# Designing a nanobody against an MGMT family protein

The target is an MGMT family protein from an Anaerolineales bacterium. Residues in both chains are numbered sequentially along the sequences shown.

Target sequence: MSIELEQDAIVDIKERQIRYFGGAGKMLLPSRATIVALLQQIPEQKLITTDMVRRRLANQFNVQGTCPVTTKKALQAIAADNREAVAYWRVIKQNGELTGYCPGGQAQHAVLLQQEGITVEPKGKGLRVVQFRDRLVG

Starting nanobody, the first parent sequence: DVQLQASGGGSVQAGGSLRLSCVASQNTSSMSVVGWYRQVPGSQRERVALIEVGYKRYAGSVEGRFTISRDNAKNSIYLQMNNLKPEDSAVYYCRALRGRNYWGQGTQVTVSS

Structure prediction before any mutation:
Amino acid sequence: MSIELEQDAIVDIKERQIRYFGGAGKMLLPSRATIVALLQQIPEQKLITTDMVRRRLANQFNVQGTCPVTTKKALQAIAADNREAVAYWRVIKQNGELTGYCPGGQAQHAVLLQQEGITVEPKGKGLRVVQFRDRLVG
Amino acid sequence: DVQLQASGGGSVQAGGSLRLSCVASQNTSSMSVVGWYRQVPGSQRERVALIEVGYKRYAGSVEGRFTISRDNAKNSIYLQMNNLKPEDSAVYYCRALRGRNYWGQGTQVTVSS
Repeated sequence: MSIELEQDAIVDIKERQIRYFGGAGKMLLPSRATIVALLQQIPEQKLITTDMVRRRLANQFNVQGTCPVTTKKALQAIAADNREAVAYWRVIKQNGELTGYCPGGQAQHAVLLQQEGITVEPKGKGLRVVQFRDRLVG
Repeated sequence: DVQLQASGGGSVQAGGSLRLSCVASQNTSSMSVVGWYRQVPGSQRERVALIEVGYKRYAGSVEGRFTISRDNAKNSIYLQMNNLKPEDSAVYYCRALRGRNYWGQGTQVTVSS
């Protein structure tokens, strides 16, 4: 269903991407396994934003940035079947909004968060974690 | 820590049924994911069935034949396996996610033709 990478790849940042990444250099295209390993480090009742995921991986691989498209695809693939049984629902968007990458969308994402005691509220047409910054990993 | 004790395996002829049980040392109601996996020697452990809160998932090869369930009053997770086939022979492991993942000890299922 979703197309995720089997292995990590490191490629050159193209000229048109330099401003987005804040500089020239290399970017990581993370594999499913790399994303799974990061998710396994997120404790119960704690959250990480998609920006934080990309930043942590860039630091880990000593590269300028992490590809947002490939990262999103890996997260979507993990949420679609969750064969590794990882807490993919602990990943939220930068402003605390739910990704809804699981089959049941934001509604099911909210159920999983609420199971851990994390409160969710409406925000526009979507859902957001209440006071999400209090839950972010360091 | 969560301890998981799997049981209910055994030998059965093709077409038969078995029910696997997994008893948790802590409340299963607090577990975000519970599930069953299986492994044959020399292969990766594969997902058979999972319950996420509000949602069940099955491997395609067992859908319609296996049913996962959870009884929170007994802190137990079950796998009802019907119409068993020789390719279902494996060691079956239960798994639970509460903070981190925990594995049960395996229970052998052997299906003879």

Every structure and every change in binding described here was computed; none has been confirmed by experiment.

## CDR1 and the target's Trp89

The first variant carries two substitutions in CDR1, S32I and V33I. Together they are likely an improvement. In the starting nanobody, Ser32 and Val33 both rest against the target's Trp89, a large aromatic residue on a helix. Ile32 keeps that contact and also reaches Gln115 and Glu116 on another helix. Ile33 stays on Trp89 and adds Ala85 in a neighbouring loop. There are costs elsewhere: the binder's Val53 loses a backbone hydrogen bond to Gln108, and Asn101 loses one from its side chain to the backbone of Ala85. The likely reason for the predicted gain is that larger greasy side chains cover more of Trp89's nonpolar surface. Both substitutions are carried forward, though this variant cannot say which matters more.

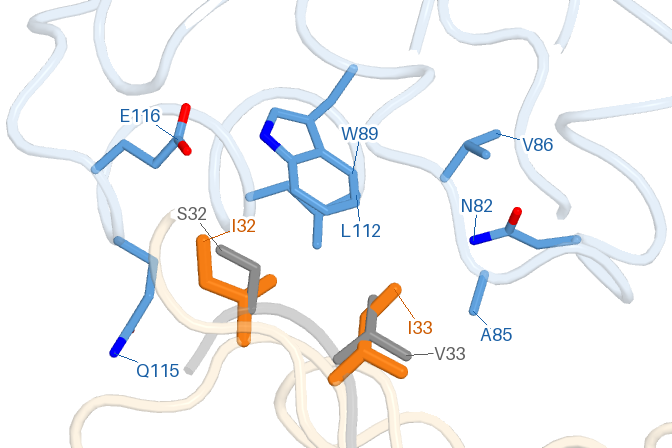
S32I and V33I beside the target's Ala85, Trp89, Gln115 and Glu116, with old side chains in gray, new ones in orange and the target in blue. In every panel, a dashed line is a polar contact in that particular model; the discussion ignores those that don't recur across predictions.

The next variant makes one substitution, I32S, which puts the original serine back while leaving Ile33 in place. So, the I32S variant versus the parent sequence: the variant is predicted to bind more weakly. Ser32 still touches Trp89 but no longer reaches Gln115 or Glu116. Serine is small and polar, so it probably offers little to an aromatic surface that isoleucine covers well. Because nothing else changes, this test ties part of the earlier predicted gain to position 32 itself. Ile32 stays.

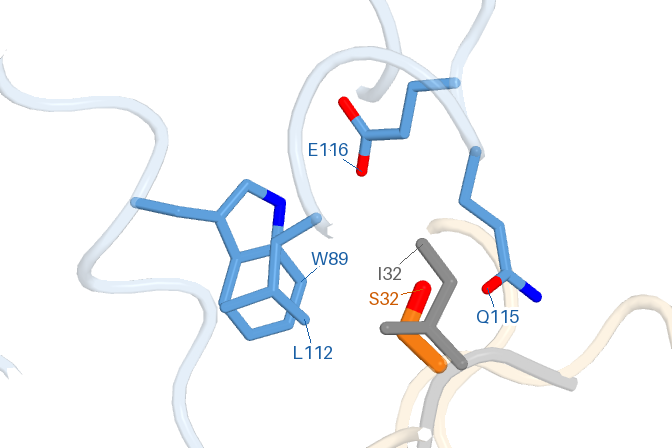
I32S beside the target's Trp89, Gln115 and Glu116.

## CDR1 and CDR2 together

This variant combines I33S in CDR1 with V53L and Y55M in CDR2. Checked in silico, the trio looks like a large downgrade. In the parent sequence, Ile33 sits on Ala85 and Trp89, Val53 lies against Val111, Leu112 and Gln115, and Tyr55 covers Pro103 and Gln108. The variant has no reliably predicted arrangement on the target, so there are no new contacts to compare. One plausible contributor is Ser33, which swaps a greasy side chain for a small polar one against Trp89, but the three changes cannot be separated. The parent sequence is unchanged.

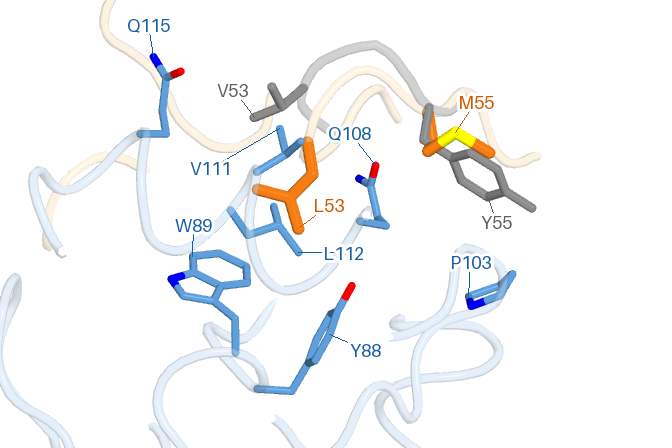
V53L and Y55M laid onto the parent's pose, near the target's Pro103, Gln108, Val111, Leu112 and Gln115.

Another mixed variant brings I33A, L50E and Y55W. It is predicted to leave the nanobody a much weaker binder. In the parent sequence, Ile33 rests on Ala85 and Trp89, Leu50 only grazes Asn82, and Tyr55 rests on Pro103 and Gln108. Again, the model gives no trustworthy placement for the variant. Alanine keeps position 33 nonpolar but is much smaller than isoleucine, so it may leave part of Trp89 uncovered. The new charge at position 50 and the bulkier ring at position 55 could matter too, and nothing here tells them apart. None of the three is kept.

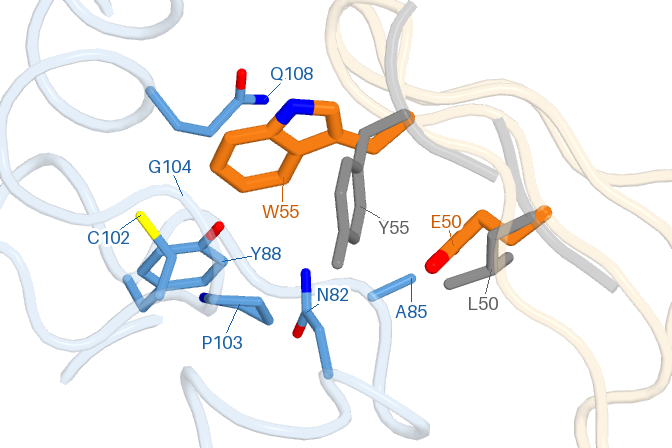
L50E and Y55W laid onto the parent's pose, near the target's Asn82, Ala85, Pro103 and Gln108.

Next come I32M, I33M and Y55L, which exchange two isoleucines for methionines and a tyrosine for leucine. Put simply, this set is predicted to make the binder stick to the target less tightly. The contacts alone do not explain why. Met32 keeps Trp89, Gln115 and Glu116 and adds Leu112; Met33 keeps Ala85 and Trp89 and adds Val86. Leu50 now rests on Ala85, and the side chain of Arg95 gains a hydrogen bond to that residue's backbone. The visible loss is at position 55, where leucine still meets Pro103 but not Gln108. Methionine is more flexible than isoleucine, so holding it in place may cost more than the extra contacts return. The parent sequence keeps Ile32, Ile33 and Tyr55.

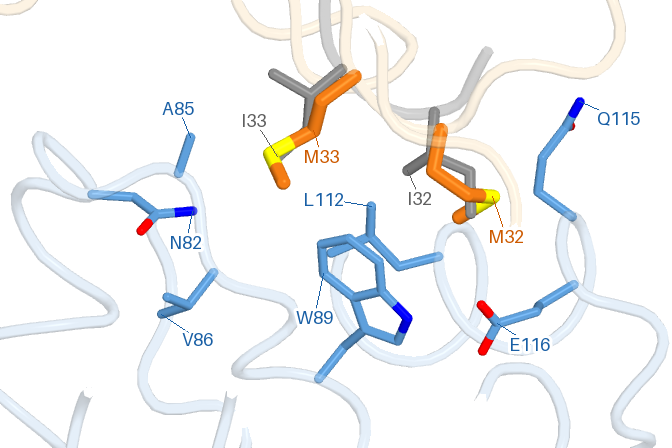
I32M and I33M beside the target's Ala85, Val86, Trp89, Leu112, Gln115 and Glu116.

## CDR2 anchors and the CDR3 loop

This variant joins R57L in CDR2 to R95W and G99M in CDR3. The combination is likely a severe setback. In the parent sequence, Arg57 is a busy residue: its side chain hydrogen-bonds to the backbone of Ala79 and Ala80 and to Tyr88, and it lies against Asp81 and Pro103. Arg95 hydrogen-bonds to the backbone of Glu84 and touches Ala85, while Gly99 just brushes Glu44. No dependable bound structure emerges for the variant. Leucine cannot form arginine's side-chain hydrogen bonds, which probably contributes, though the share owed to each substitution is unknown. All three are dropped.

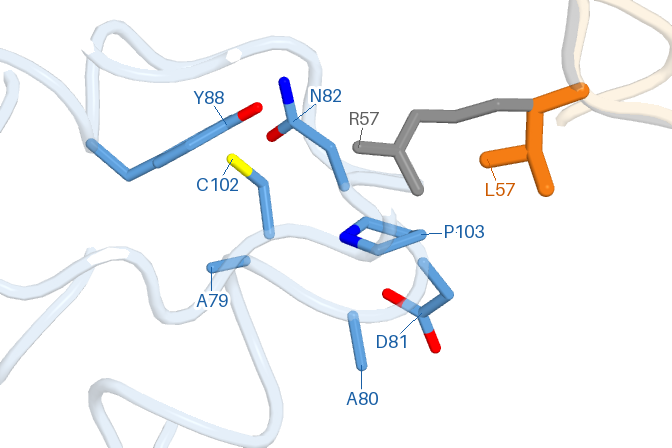
R57L laid onto the parent's pose, near the target's Ala79, Ala80, Asp81, Tyr88 and Pro103.

A related variant has L50T and R57I in CDR2 and G99Y in CDR3. So, this variant versus the parent sequence: it is predicted to bind far more weakly. The parent's Arg57 makes the hydrogen bonds just described, whereas Leu50 and Gly99 have only glancing contact with Asn82 and Glu44. The variant's position on the target cannot be modelled with confidence. Isoleucine, like leucine, is uncharged and has no side-chain hydrogen bonds to offer, so the same inference applies at position 57, with the same uncertainty about its partners. The parent sequence stands.

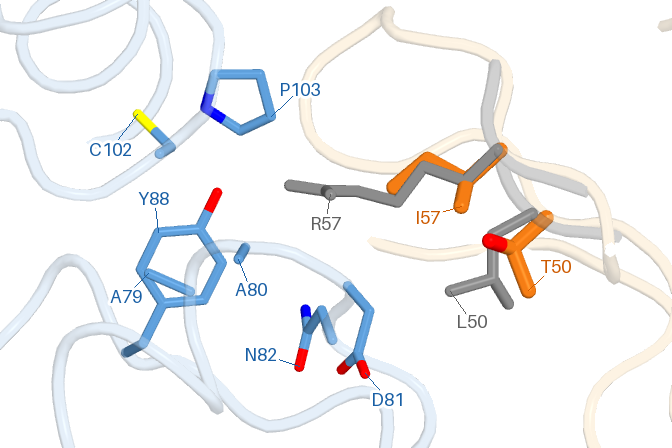
L50T and R57I laid onto the parent's pose, near the target's Ala79, Ala80, Asp81, Asn82 and Tyr88.

Two new aspartates define the next variant: E52D in CDR2 and G99D in CDR3. Checked in silico, the pair looks like a major downgrade. The parent's Glu52 hydrogen-bonds to Asn82 and Tyr88 through its side chain, lies against Tyr88, and uses its backbone to hydrogen-bond to Gln108. Gly99 sits at the edge of Glu44. The variant yields no convincing interface. Aspartate has glutamate's charge but a shorter side chain, so it may not reach the same partners. Asp99 could also be at fault, and the pair is not separated. Glu52 and Gly99 remain.

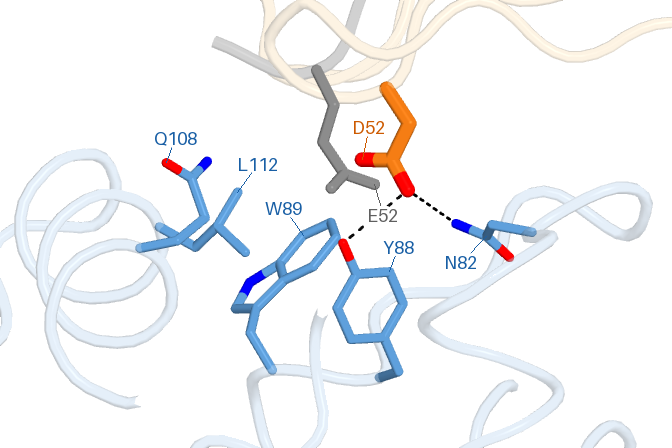
E52D beside the target's Asn82, Tyr88 and Gln108.

The following variant pairs L50R in CDR2 with N101D in CDR3. It is predicted to leave the nanobody a far weaker binder. Neither parent residue does much at the interface: Leu50 grazes Asn82, and Asn101 grazes Ala85. Even so, the variant loses any reliable predicted pose. Both substitutions put a charge beside target residues that carry none, which may be costly to bury, but this is only an inference and the two effects are mixed. The parent sequence keeps Leu50 and Asn101.

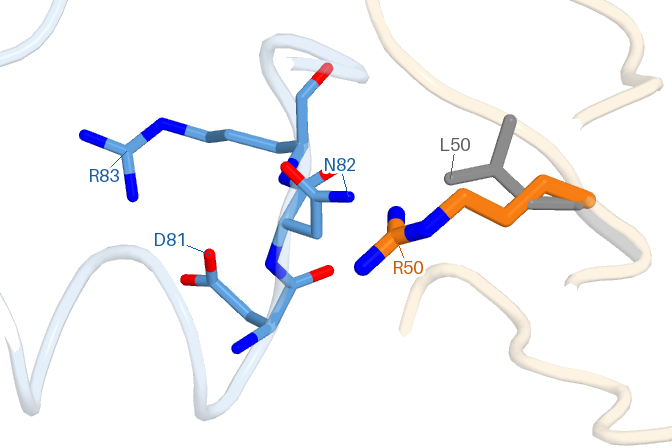
L50R laid onto the parent's pose, near the target's Asp81, Asn82 and Arg83.

CDR2 alone changes in the variant with E52T, Y55L and R57L. Put simply, these substitutions are predicted to make the binder stick to the target much less tightly. In the parent sequence, Glu52 and Arg57 supply side-chain hydrogen bonds, and Tyr55 rests on Pro103 and Gln108. With all three replaced, the model no longer settles on a believable complex. Threonine is shorter than glutamate and uncharged, and leucine lacks arginine's polar group, so the loss of polar contacts is a reasonable suspect. The individual contributions stay unresolved, and the parent sequence is kept.

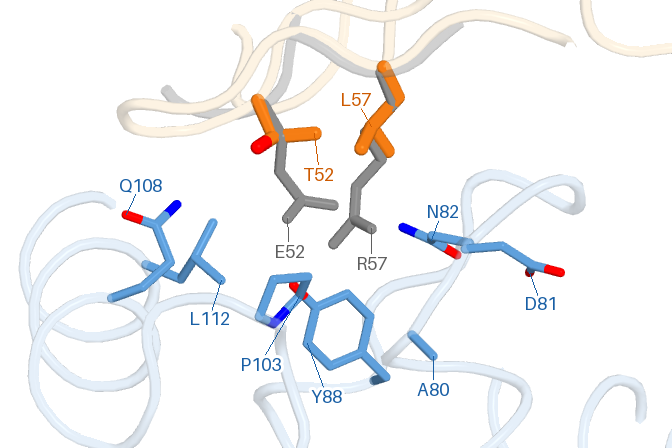
E52T and R57L laid onto the parent's pose, near the target's Ala80, Asp81, Asn82, Tyr88 and Gln108.

## The outer part of CDR1

This variant combines T28I with I32S, both in CDR1. The pair is likely a setback. Position 28 has no lasting contact with the target before or after the change. At position 32, serine keeps Trp89 but gives up Gln115 and Glu116, just as it does when tested alone. The simplest inference is that the smaller, polar Ser32 again costs nonpolar contact and that Ile28 does not make up for it. Thr28 and Ile32 stay.

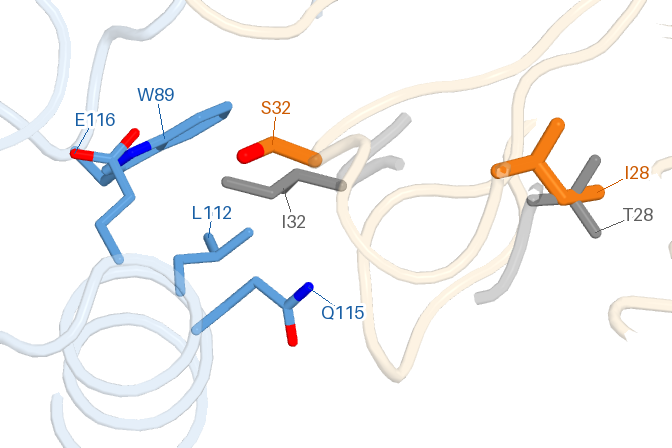
T28I and I32S beside the target's Trp89, Gln115 and Glu116.

Three substitutions then arrive together: S30R and M31F in CDR1, and G54D in CDR2. So, this variant versus the parent sequence: the variant is predicted to bind more tightly. The contacts offer little explanation. Ser30 only brushes Gln115, and Arg30 makes no lasting contact; positions 31 and 54 have none before or after. The one new contact is indirect, with the unchanged Leu50 now resting on Ala85. No single substitution can take the credit, so all three move into the parent sequence as a group.

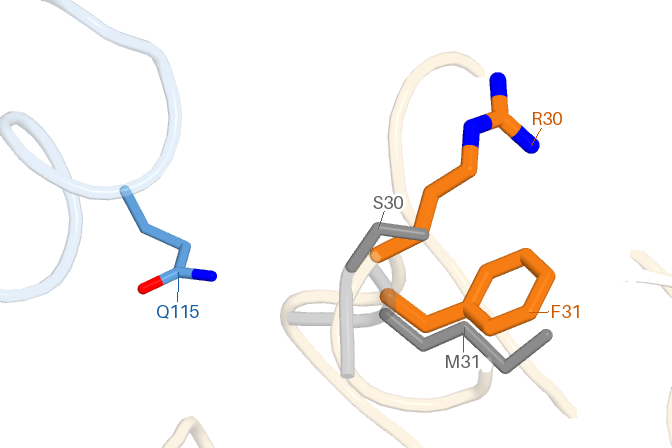
S30R and M31F near the target's Gln115.

## CDR3 and its framework neighbour

The next variant has I33L in CDR1 and R95T and N101Y in CDR3. Checked in silico, it looks like a downgrade. Leu33 keeps Ala85 but loses Trp89. Thr95 makes no lasting contact, so Arg95's hydrogen bond to the backbone of Glu84 and its contact with Ala85 both disappear. Tyr101, by contrast, hydrogen-bonds to the backbone of Ala85, Val86 and Ala87. The framework residue Tyr37 also gains a hydrogen bond to Ala85's backbone and rests on that residue, while Leu97 lies against Trp89. Losing Ile33's cover of Trp89 may outweigh these gains, but the mixture leaves that open. The parent sequence does not change.

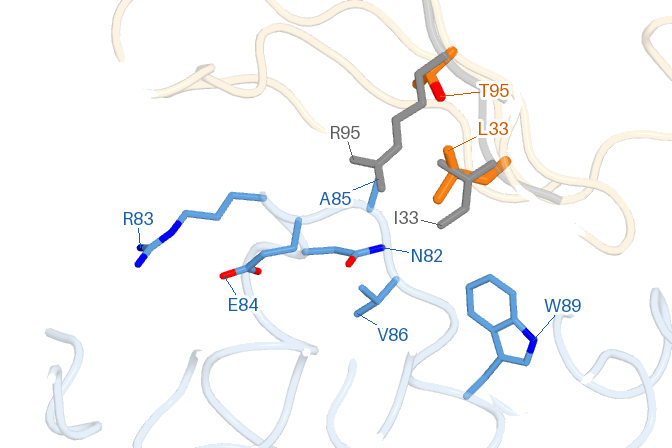
I33L and R95T beside the target's Glu84, Ala85, Val86 and Trp89.

One of those substitutions is now tested alone: R95T. It is predicted to leave the nanobody a stronger binder. Arg95's contacts with Glu84 and Ala85 are lost, yet Tyr37 again gains its hydrogen bond and contact with Ala85, and Leu97 again rests on Trp89. Threonine is much smaller than arginine, so it may give these neighbours room to settle. The result also suggests that the previous variant was held back by I33L, N101Y or both, not by R95T. Thr95 is carried forward.

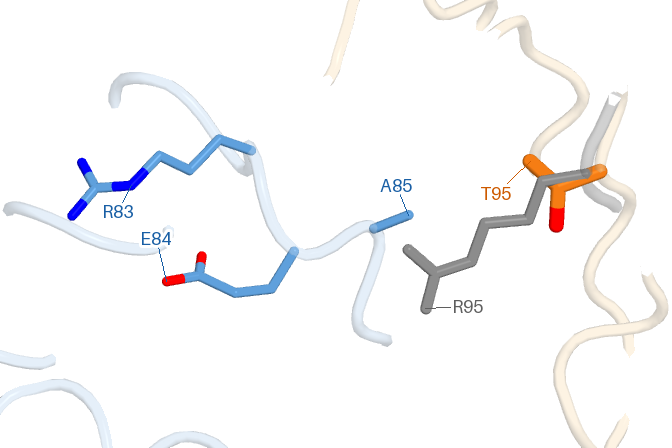
R95T beside the target's Arg83, Glu84 and Ala85.

Another single substitution, R98K, swaps one positively charged CDR3 residue for another. Put simply, it is predicted to make the binder stick to the target about as well as before. Arg98 forms a salt bridge with the target's Glu44 and rests against it, and its backbone hydrogen-bonds to the target's Arg90. Lys98 merely grazes Glu44. Keeping the positive charge near Glu44 may be enough to offset the lost contact. With no predicted gain, the parent sequence keeps Arg98.

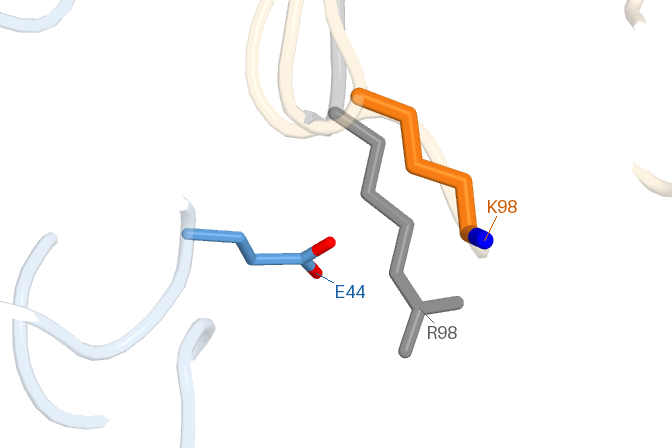
R98K beside the target's Glu44.

## The best design

The best design combines S30R, M31F, S32I, V33I, G54D and R95T, and it is predicted to bind far more tightly than the starting nanobody.

Best design: DVQLQASGGGSVQAGGSLRLSCVASQNTSRFIIVGWYRQVPGSQRERVALIEVDYKRYAGSVEGRFTISRDNAKNSIYLQMNNLKPEDSAVYYCTALRGRNYWGQGTQVTVSS

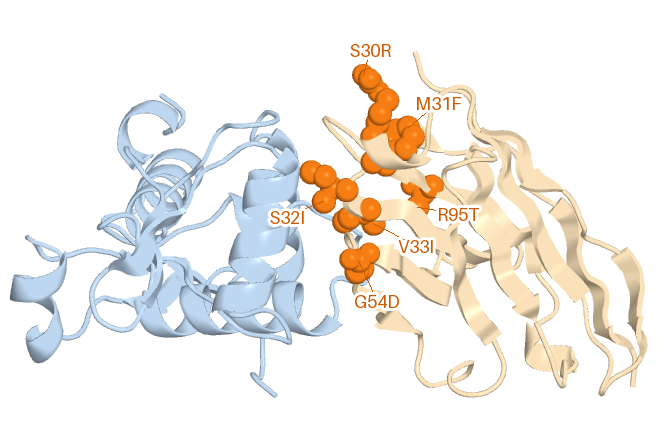
The whole final complex, with the target in pale blue, the nanobody in pale orange and the substituted side chains as orange spheres.

## What this target wants from a binder

The predictions favor a greasy patch in CDR1 facing Trp89. Isoleucine at position 32 has the clearest support, since serine is predicted to be worse there when tested alone. Isoleucine is also the best choice seen at position 33; serine, alanine, methionine and leucine all appear in variants predicted to be weaker, but always with other changes.

Around that patch, the predictions favor polar anchors in CDR2: Glu52 for Asn82 and Tyr88, and Arg57 for Tyr88 and the backbone of Ala79 and Ala80. Every variant that replaces either one is predicted to fare much worse, although none changes it alone. Tyr55 against Pro103, Val53 against Val111 and Gln115, and Leu50 near Asn82 and Ala85 are also best left in place, with the same caution about mixed variants.

In CDR3, threonine at position 95 is favored over arginine, a result seen in isolation. Position 98 appears to accept either arginine or lysine opposite Glu44. Gly99 and Asn101 are safer unchanged: every variant altering them is predicted to be weaker, though neither is ever changed alone. Arg30, Phe31 and Asp54 are best treated as a set, because their benefit is predicted only together and the contacts do not explain it.

What to avoid, then, is a small polar residue at position 32, the loss of the polar side chains at positions 52 and 57, and the assumption that a longer list of contacts always comes with a better predicted affinity.